Student: The target is a universal stress protein from Streptococcus halichoeri: MTQHYQRIMVAIDGSYESELAVEKAINVALRNQACLLLTHIIDVHAYQNEGGAVSDYVFDRQEQESADVLAYFENQAKLKGLTNIKKIIEIGNPKTLLAKDIPLKEEVDLIMVGATGLNTFERLIIGSTSEYLLRHAKVDMLVVRDKTKTI

The starting binder is a nanobody, numbered sequentially along its chain: QVQLVESGGGVVQTGDSLMLSCTVSGHISRSGALGWFRQTPRKQREFVAAIRWSIGLVIYGNSVKGRFTVSRDNAKNMVYLRMNSLKPEDTAVYFCAVNNDTGLKYRNPEEYDYWGQGTQVTVSS

Backbone model:
């Protein structure tokens, strides 16, 4: 049987749909015997809009909080039998880091993300990061949706 | 709008157990978190624990890890903090709080928009 994916990146932003994406990514990585890259980007733009200067202290705290969550998902993956796991936390622009920089550096061949930003009535709306990835990523992509999110 | 009411505080002795309750009125986002914080006079609020609503992940502060546990009762819309092996250093006002826009931000009290009034826990020697 030919293995289709070898290095799968899942993007985690703390939303419910991104956490569903992690659960699916663990299963996909198991079936493919792939490396799973648990990835979170600390978005500098989001912190610039919080009404003031953003300090290194704020980024250090966010890195620790991100590490706690990635360690949780790493443990969940290990309990399911996946051992080839890498955790990535980077500070920067999520769109360019996820679409280009990290996939090139890590030789990612599948990007998995949650659909985000569904705003009331339009459940087919995709978040801006996921939309950017669809337009600019050079590798296969899987968008995970909350099947319970309806009208 | 979320309203929070803590209960179960009191005076106990070193080594005792105590369970605090947080009754939640209103909606907690699936991306949200409920946090427990504590405060002694003239100090900033200290992070005790948080539960991430979507997955039930509980994170504990270092000073309480292994002694405190968080659980929730979805039917009653309540969250519990069970405090075991209490020490005099655990004496504080305990607050529950909700952040409905959390992502990965759960340790900083400034990220929480809704707060209870607090319940006093006093641990005597």
């Amino acid at each position: 049987m030919t293995q289709h994916y070898q290095r799968i990146m899942v993007a985690i932003d703390g939303s419910y749909e991104s956490e569903l994406a992690v659960e699916k990514a663990i299963n996909v990585a198991l079936r493919n015997q792939a490396c799973l890259l648990l990835t979170h980007i600390i978005d500098v733009h989001a912190y610039q809009n919080e009404g003031g200067a953003v300090s290194d202290y704020v980024f250090d705290r966010q890195e620790q909080e991100s590490a706690d969550v990635l360690a949780y998902f790493e443990n969940q993956a290990k309990l399911k039998g996946l051992t080839n796991i890498k955790k990535i936390i980077e500070i920067g622009n999520p769109k360019t880091l996820l679409a280009k920089d990290i996939p090139l550096k890590e030789e990612v061949d599948l990007i998995m993300v949650g659909a985000t930003g569904l705003n009331t009535f339009e459940r087919l709306i995709i978040g801006s990061t996921s939309e950017y990835l669809l337009r600019h990523a050079k590798v296969d992509m899987l968008v995970v949706r909350d099947k319970t999110k309806t009208i | 709008q979320v309203q929070l009411v803590e209960s179960g505080g009191g005076v106990v002795q070193t080594g005792d157990s105590l369970m605090l309750s947080c009754t939640v009125s209103g909606h907690i986002s699936r991306s949200g978190a409920l946090g427990w914080f504590r405060q002694t006079p003239r100090k900033q609020r200290e992070f005790v624990a948080a539960i991430r609503w979507s997955i039930g992940l509980v994170i504990y502060g270092n000073s309480v890890k292994g002694r405190f546990t968080v659980s929730r009762d979805n039917a009653k819309n309540m969250v519990y903090l069970r405090m075991n092996s209490l020490k005099p250093e655990d004496t504080a006002v305990y607050f529950c709080a909700v952040n409905n826009d959390t992502g990965l931000k759960y340790r900083n009290p400034e990220e929480y928009d809704y707060w209870g009034q607090g319940t006093q826990v006093t641990v005597s020697s």

How does it sit?

Tutor: All structures and binding effects here are computed, with no experimental test behind them. In CDR1, R30 lies against target Y16 and forms a salt bridge with D146. CDR2 hydrogen-bonds to target G14 and E19 and sets I55 and L57 against the helix carrying V69, Y72 and F73. In CDR3, L104 nestles among target D13, G14, H40 and V69, while residues 106 to 108 run along target R61, E65 and D68.

Student: What does K105→E do? This CDR3 lysine only grazes target Q62 and E65.

Tutor: The candidate is predicted to bind more weakly than the start, and it has no reliable placement. The new negative charge may be unwelcome near target E65.

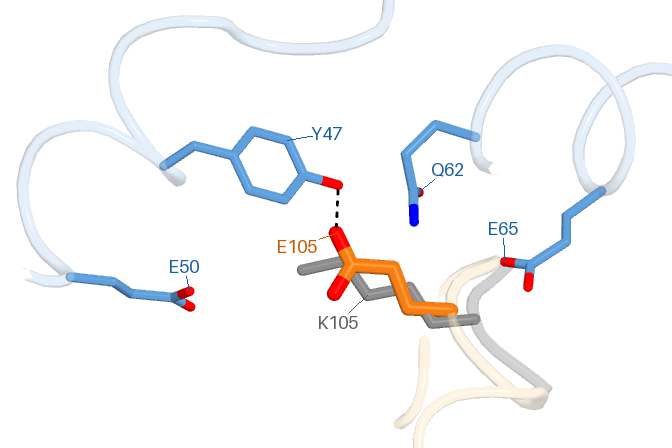
K105→E near target Q62 and E65, with the old side chain gray, the new one orange and target residues blue. Each close-up shows one of several predicted models, with close polar atoms joined by dashes; only those that persist from model to model count as bonds in the text.

Student: And R52→W + G103→L? R52 in CDR2 bonds to the target's G14 backbone and pairs with E19, while G103 in CDR3 skims target D13 and G14.

Tutor: Weaker binding is predicted, with no dependable pose. Two bulky hydrophobic groups may crowd this polar patch, though either could be responsible.

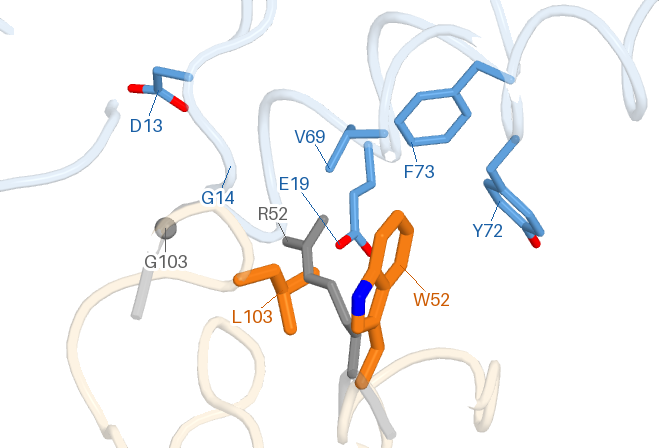
R52→W + G103→L with target D13, G14, E19 and V69.

Student: What about R52→T + G103→Q, replacing the same arginine and glycine?

Tutor: This candidate is predicted to bind far more tightly and becomes the running best. T52 makes no lasting target contact, and Q103 just brushes target D13 and Q62. Binder S31 gains contact with target S15, and R107 switches its salt bridge from target D68 to E65, while binder I55 loses F73 and N108 loses R61. These contacts hardly explain the gain. A small residue at 52 may let the loops settle better, but neither substitution can be credited alone.

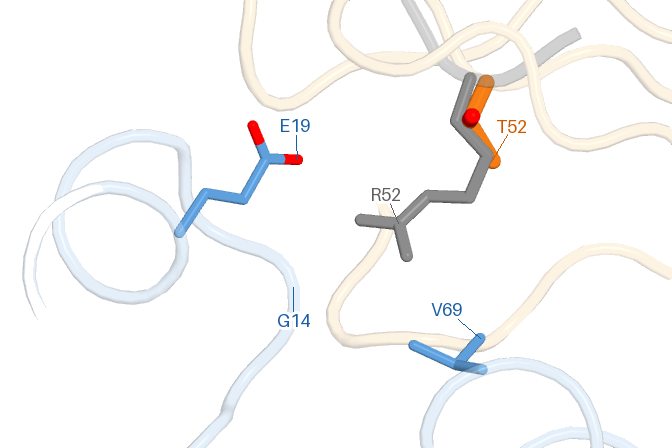
R52→T beside target G14, E19 and V69.

Student: With both carried forward, how does K105→E fare? The lysine now lightly touches target A46, Y47, Q62 and E65.

Tutor: It is predicted to bind much more weakly than the running best, without a trustworthy pose. Glutamate fares poorly in both backgrounds, suggesting that charge matters here even when contact is light.

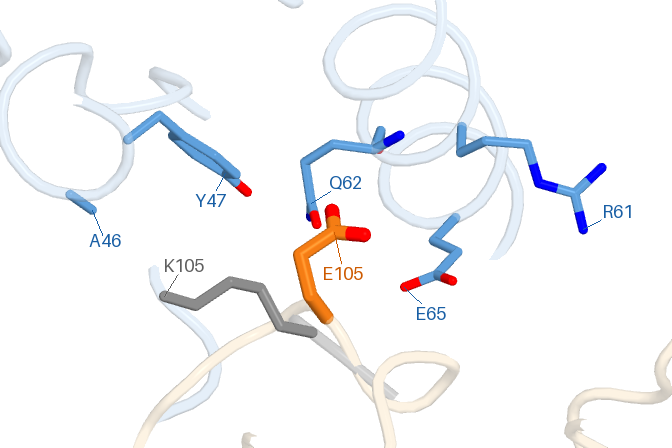
K105→E laid onto the earlier design's pose, near target Y47, Q62 and E65.

Student: What about R30→A + S31→G in CDR1? R30 stacks against and hydrogen-bonds to target Y16, and pairs with D146. S31 touches target S15 and bonds to the Y16 backbone.

Tutor: The prediction is much weaker binding, and the placement is uncertain. Trimming both side chains probably removes the loop's grip around target Y16.

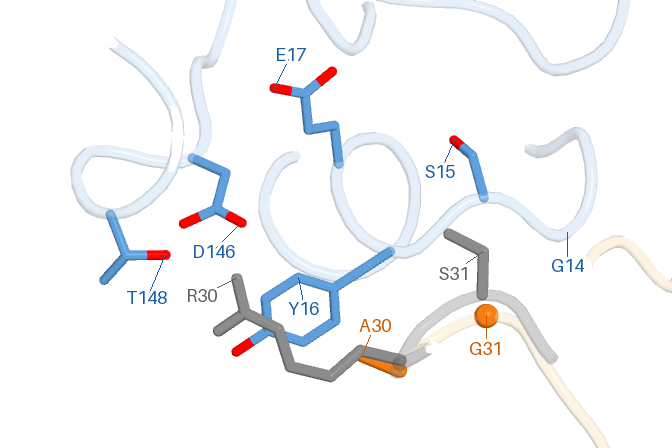
R30→A + S31→G with target S15, Y16 and D146.

Student: And R30→E + S31→N, at those same positions by target Y16?

Tutor: That pair is predicted to bind more weakly. N31 keeps the serine's contacts. E30 still rests against target Y16 and finds a salt bridge with K149, but sits close to the like-charged D146. Binder I55 and L57 gain target F73 and L104 gains I12, while L57 loses V69. Repulsion from D146 may contribute, though the asparagine's effect cannot be separated.

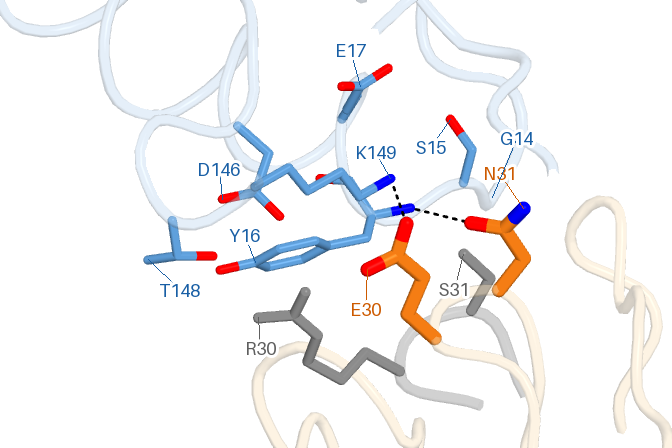
R30→E + S31→N with target S15, Y16, D146 and K149.

Student: What does R30→K do alone, given the arginine's contacts with target Y16 and D146?

Tutor: It is predicted to bind more weakly. Lysine keeps the packing and the salt bridge but lacks the hydrogen bond to target Y16, and binder R107 loses its salt bridge with target E65. Arginine's broad, flat tip seems to offer something beyond charge.

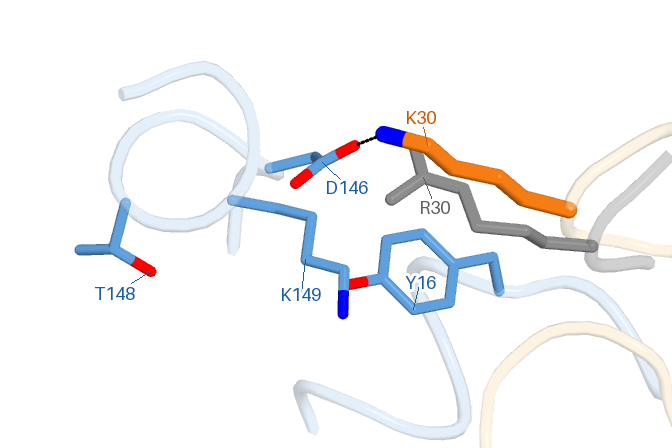
R30→K beside target Y16, D146 and K149.

Student: How about I55→L in CDR2? The isoleucine leans on target Y72.

Tutor: Binding is predicted to be weaker. Leucine contacts target E19 instead of Y72. The two side chains are the same size, so isoleucine's earlier branch point probably suits the aromatic surface better.

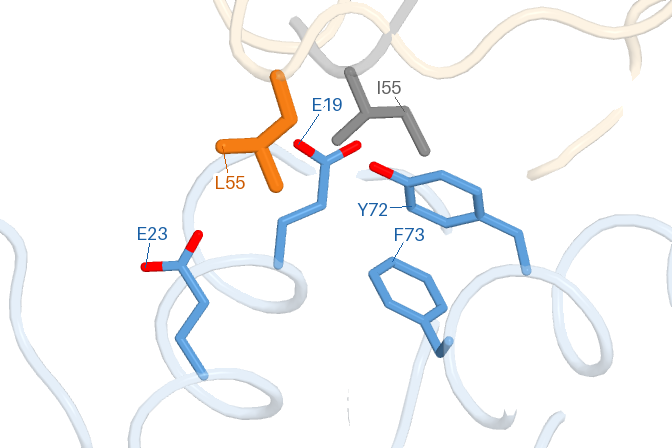
I55→L among target E19, Y72 and F73.

Student: And S31→K, where the serine meets target S15 and the Y16 backbone?

Tutor: This candidate is predicted to bind far more weakly, and no convincing pose emerges. A long, charged side chain may not fit where a short polar one reaches the backbone.

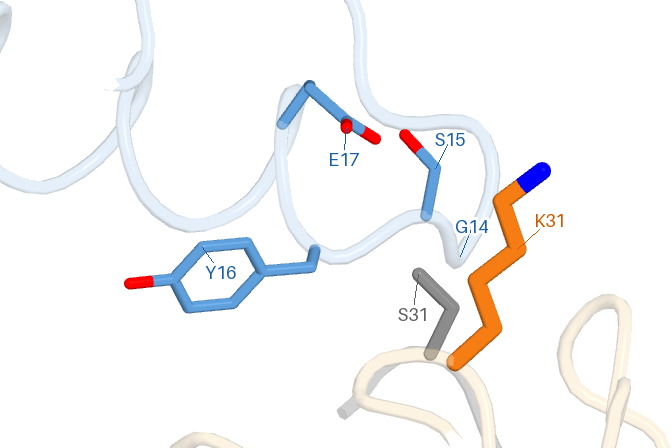
S31→K beside target S15, Y16 and E17.

Student: What about I55→K + R107→E? I55 contacts target Y72. R107 in CDR3 lies along target E65 and pairs with it, close to the like-charged R61.

Tutor: Much weaker binding is predicted, with the pose unresolved. Lysine would put a charge at a hydrophobic contact, and glutamate would face target E65. Either could be costly.

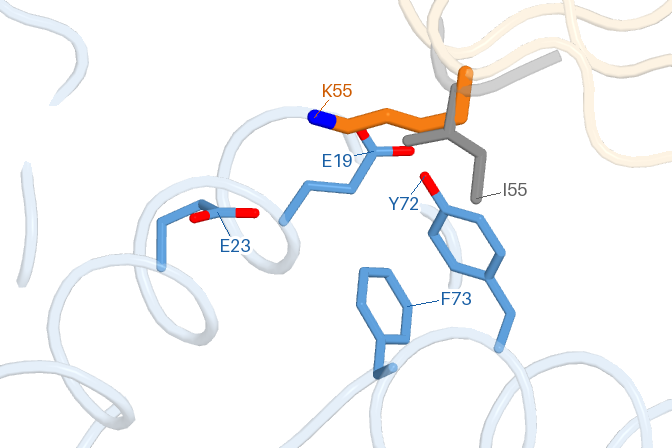
I55→K laid onto the earlier design's pose, near target E19, Y72 and F73.

Student: And S31→G + S54→Y? S31 bonds to the target's Y16 backbone, while S54 in CDR2 touches Y16 and hydrogen-bonds to target E19.

Tutor: Together they are predicted to bind far more weakly. G31 only skims target Y16, and Y54 rests against it without the bond to E19. Losing the serines' hydrogen bonds is a plausible cause, though their shares are unknown.

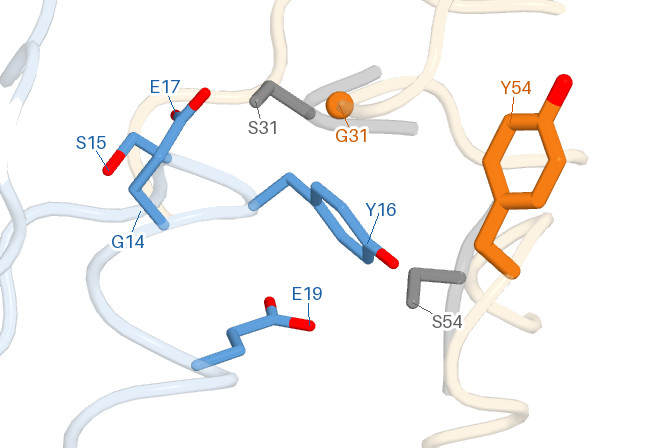
S31→G + S54→Y with target S15, Y16 and E19.

Student: What does Y106→W do? This CDR3 tyrosine contacts target V69, and its backbone hydrogen-bonds to target E65.

Tutor: The candidate is predicted to bind much more weakly. Tryptophan lies against target E65 and V69, and binder K105 gains contact with target Y47, but the backbone bond is gone. The larger ring may nudge the loop out of position.

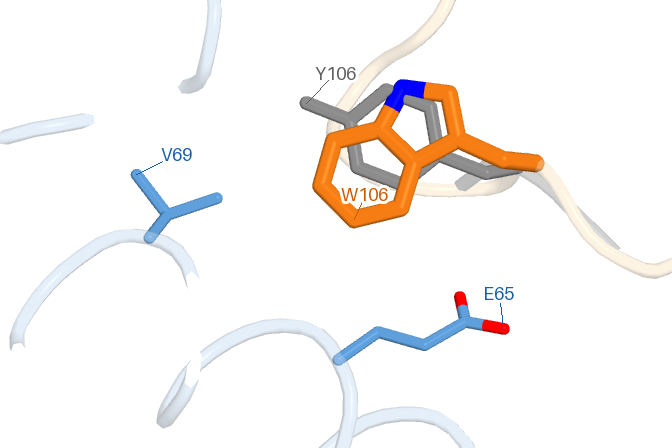
Y106→W beside target E65 and V69.

Student: How about L57→F + Y106→I? L57 in CDR2 sits against target V69 and Y72, and Y106 shares V69 while bonding to E65.

Tutor: Predicted binding is far weaker, and the nanobody cannot be placed with confidence. Both substitutions reshape the surface facing target V69, so being hydrophobic may not be enough there.

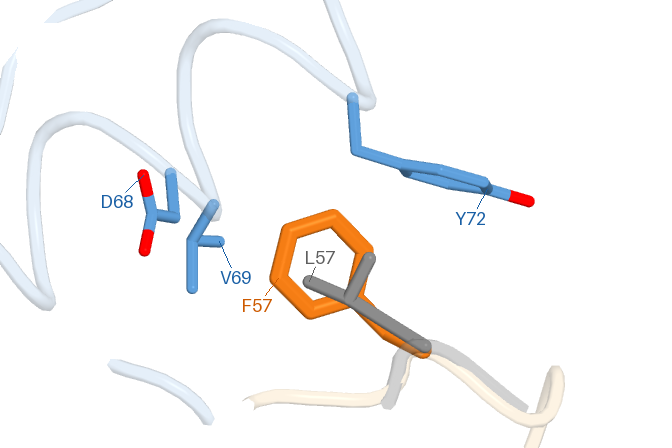
L57→F laid onto the earlier design's pose, near target D68, V69 and Y72.

Student: And Y106→H + R107→D, replacing the neighbours that both engage target E65?

Tutor: They are predicted to bind much more weakly, with no credible pose. Aspartate may repel target E65, and histidine may cover V69 less well, but the effects are entangled.

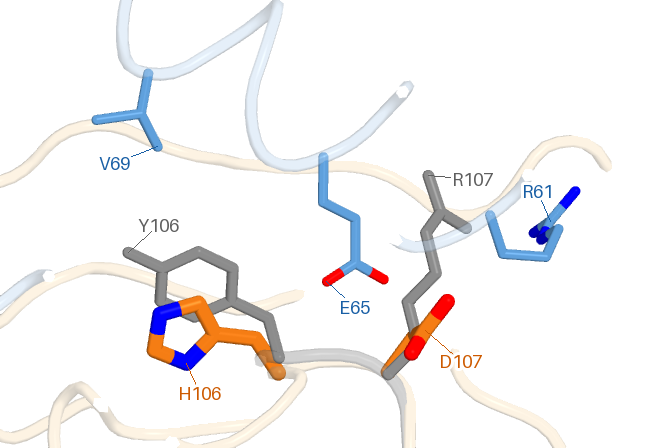
Y106→H + R107→D laid onto the earlier design's pose, near target R61, E65 and V69.

Student: What does R107→F do? The arginine pairs with target E65 and sits near R61.

Tutor: It is predicted to bind more tightly and becomes the running best. The ring lies across target V58, R61 and E65, and the residue's backbone hydrogen-bonds to E65. Binder I55 regains target F73 and I59 meets E65, although R30 now sits near the like-charged target K149. Between oppositely charged R61 and E65, either charge meets some repulsion. A neutral ring probably avoids that while covering their hydrocarbon stems.

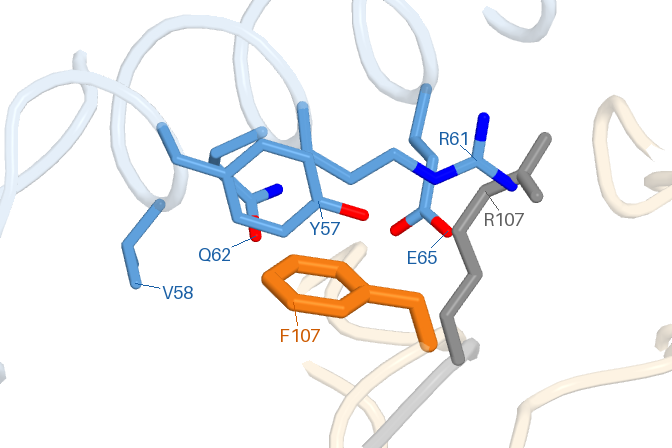
R107→F among target V58, R61, Q62 and E65.

Student: Which design is best overall?

Tutor: The one carrying R52→T + G103→Q + R107→F. It has a confidently modelled interface and is predicted to bind far more tightly than the start.

Its sequence is: QVQLVESGGGVVQTGDSLMLSCTVSGHISRSGALGWFRQTPRKQREFVAAITWSIGLVIYGNSVKGRFTVSRDNAKNMVYLRMNSLKPEDTAVYFCAVNNDTQLKYFNPEEYDYWGQGTQVTVSS

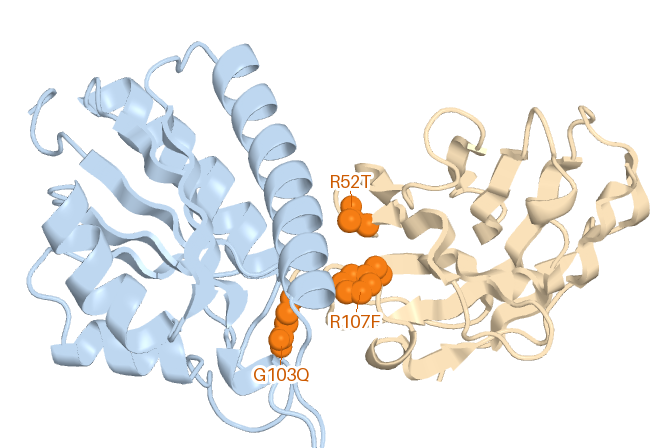
The final complex, with the target pale blue, the binder pale orange and side chains that differ from the start as orange spheres.

Student: So what does this target want from a binder?

Tutor: Around target Y16, the predictions favor arginine at binder position 30, reaching D146, and small hydrogen-bonding serines at 31 and 54. Along target V69, Y72 and F73, they favor keeping binder I55 and L57. Binder L104 contacts a broad patch including target I12, H40 and V69, though no candidate varies it. Near target E65, they favor tyrosine at 106 and phenylalanine at 107, each bonding through its backbone. Threonine at 52 and glutamine at 103 are favored as a pair.

The predictions argue against glutamate at 105, lysine at 31 and tryptophan at 106. Less certainly, since these come in paired substitutions, they disfavor acids at 30 or 107, glycine at 31 and bulky hydrophobic groups at 52 and 103. Even conservative swaps at 30 and 55 are predicted to weaken binding, so shape appears to matter alongside charge.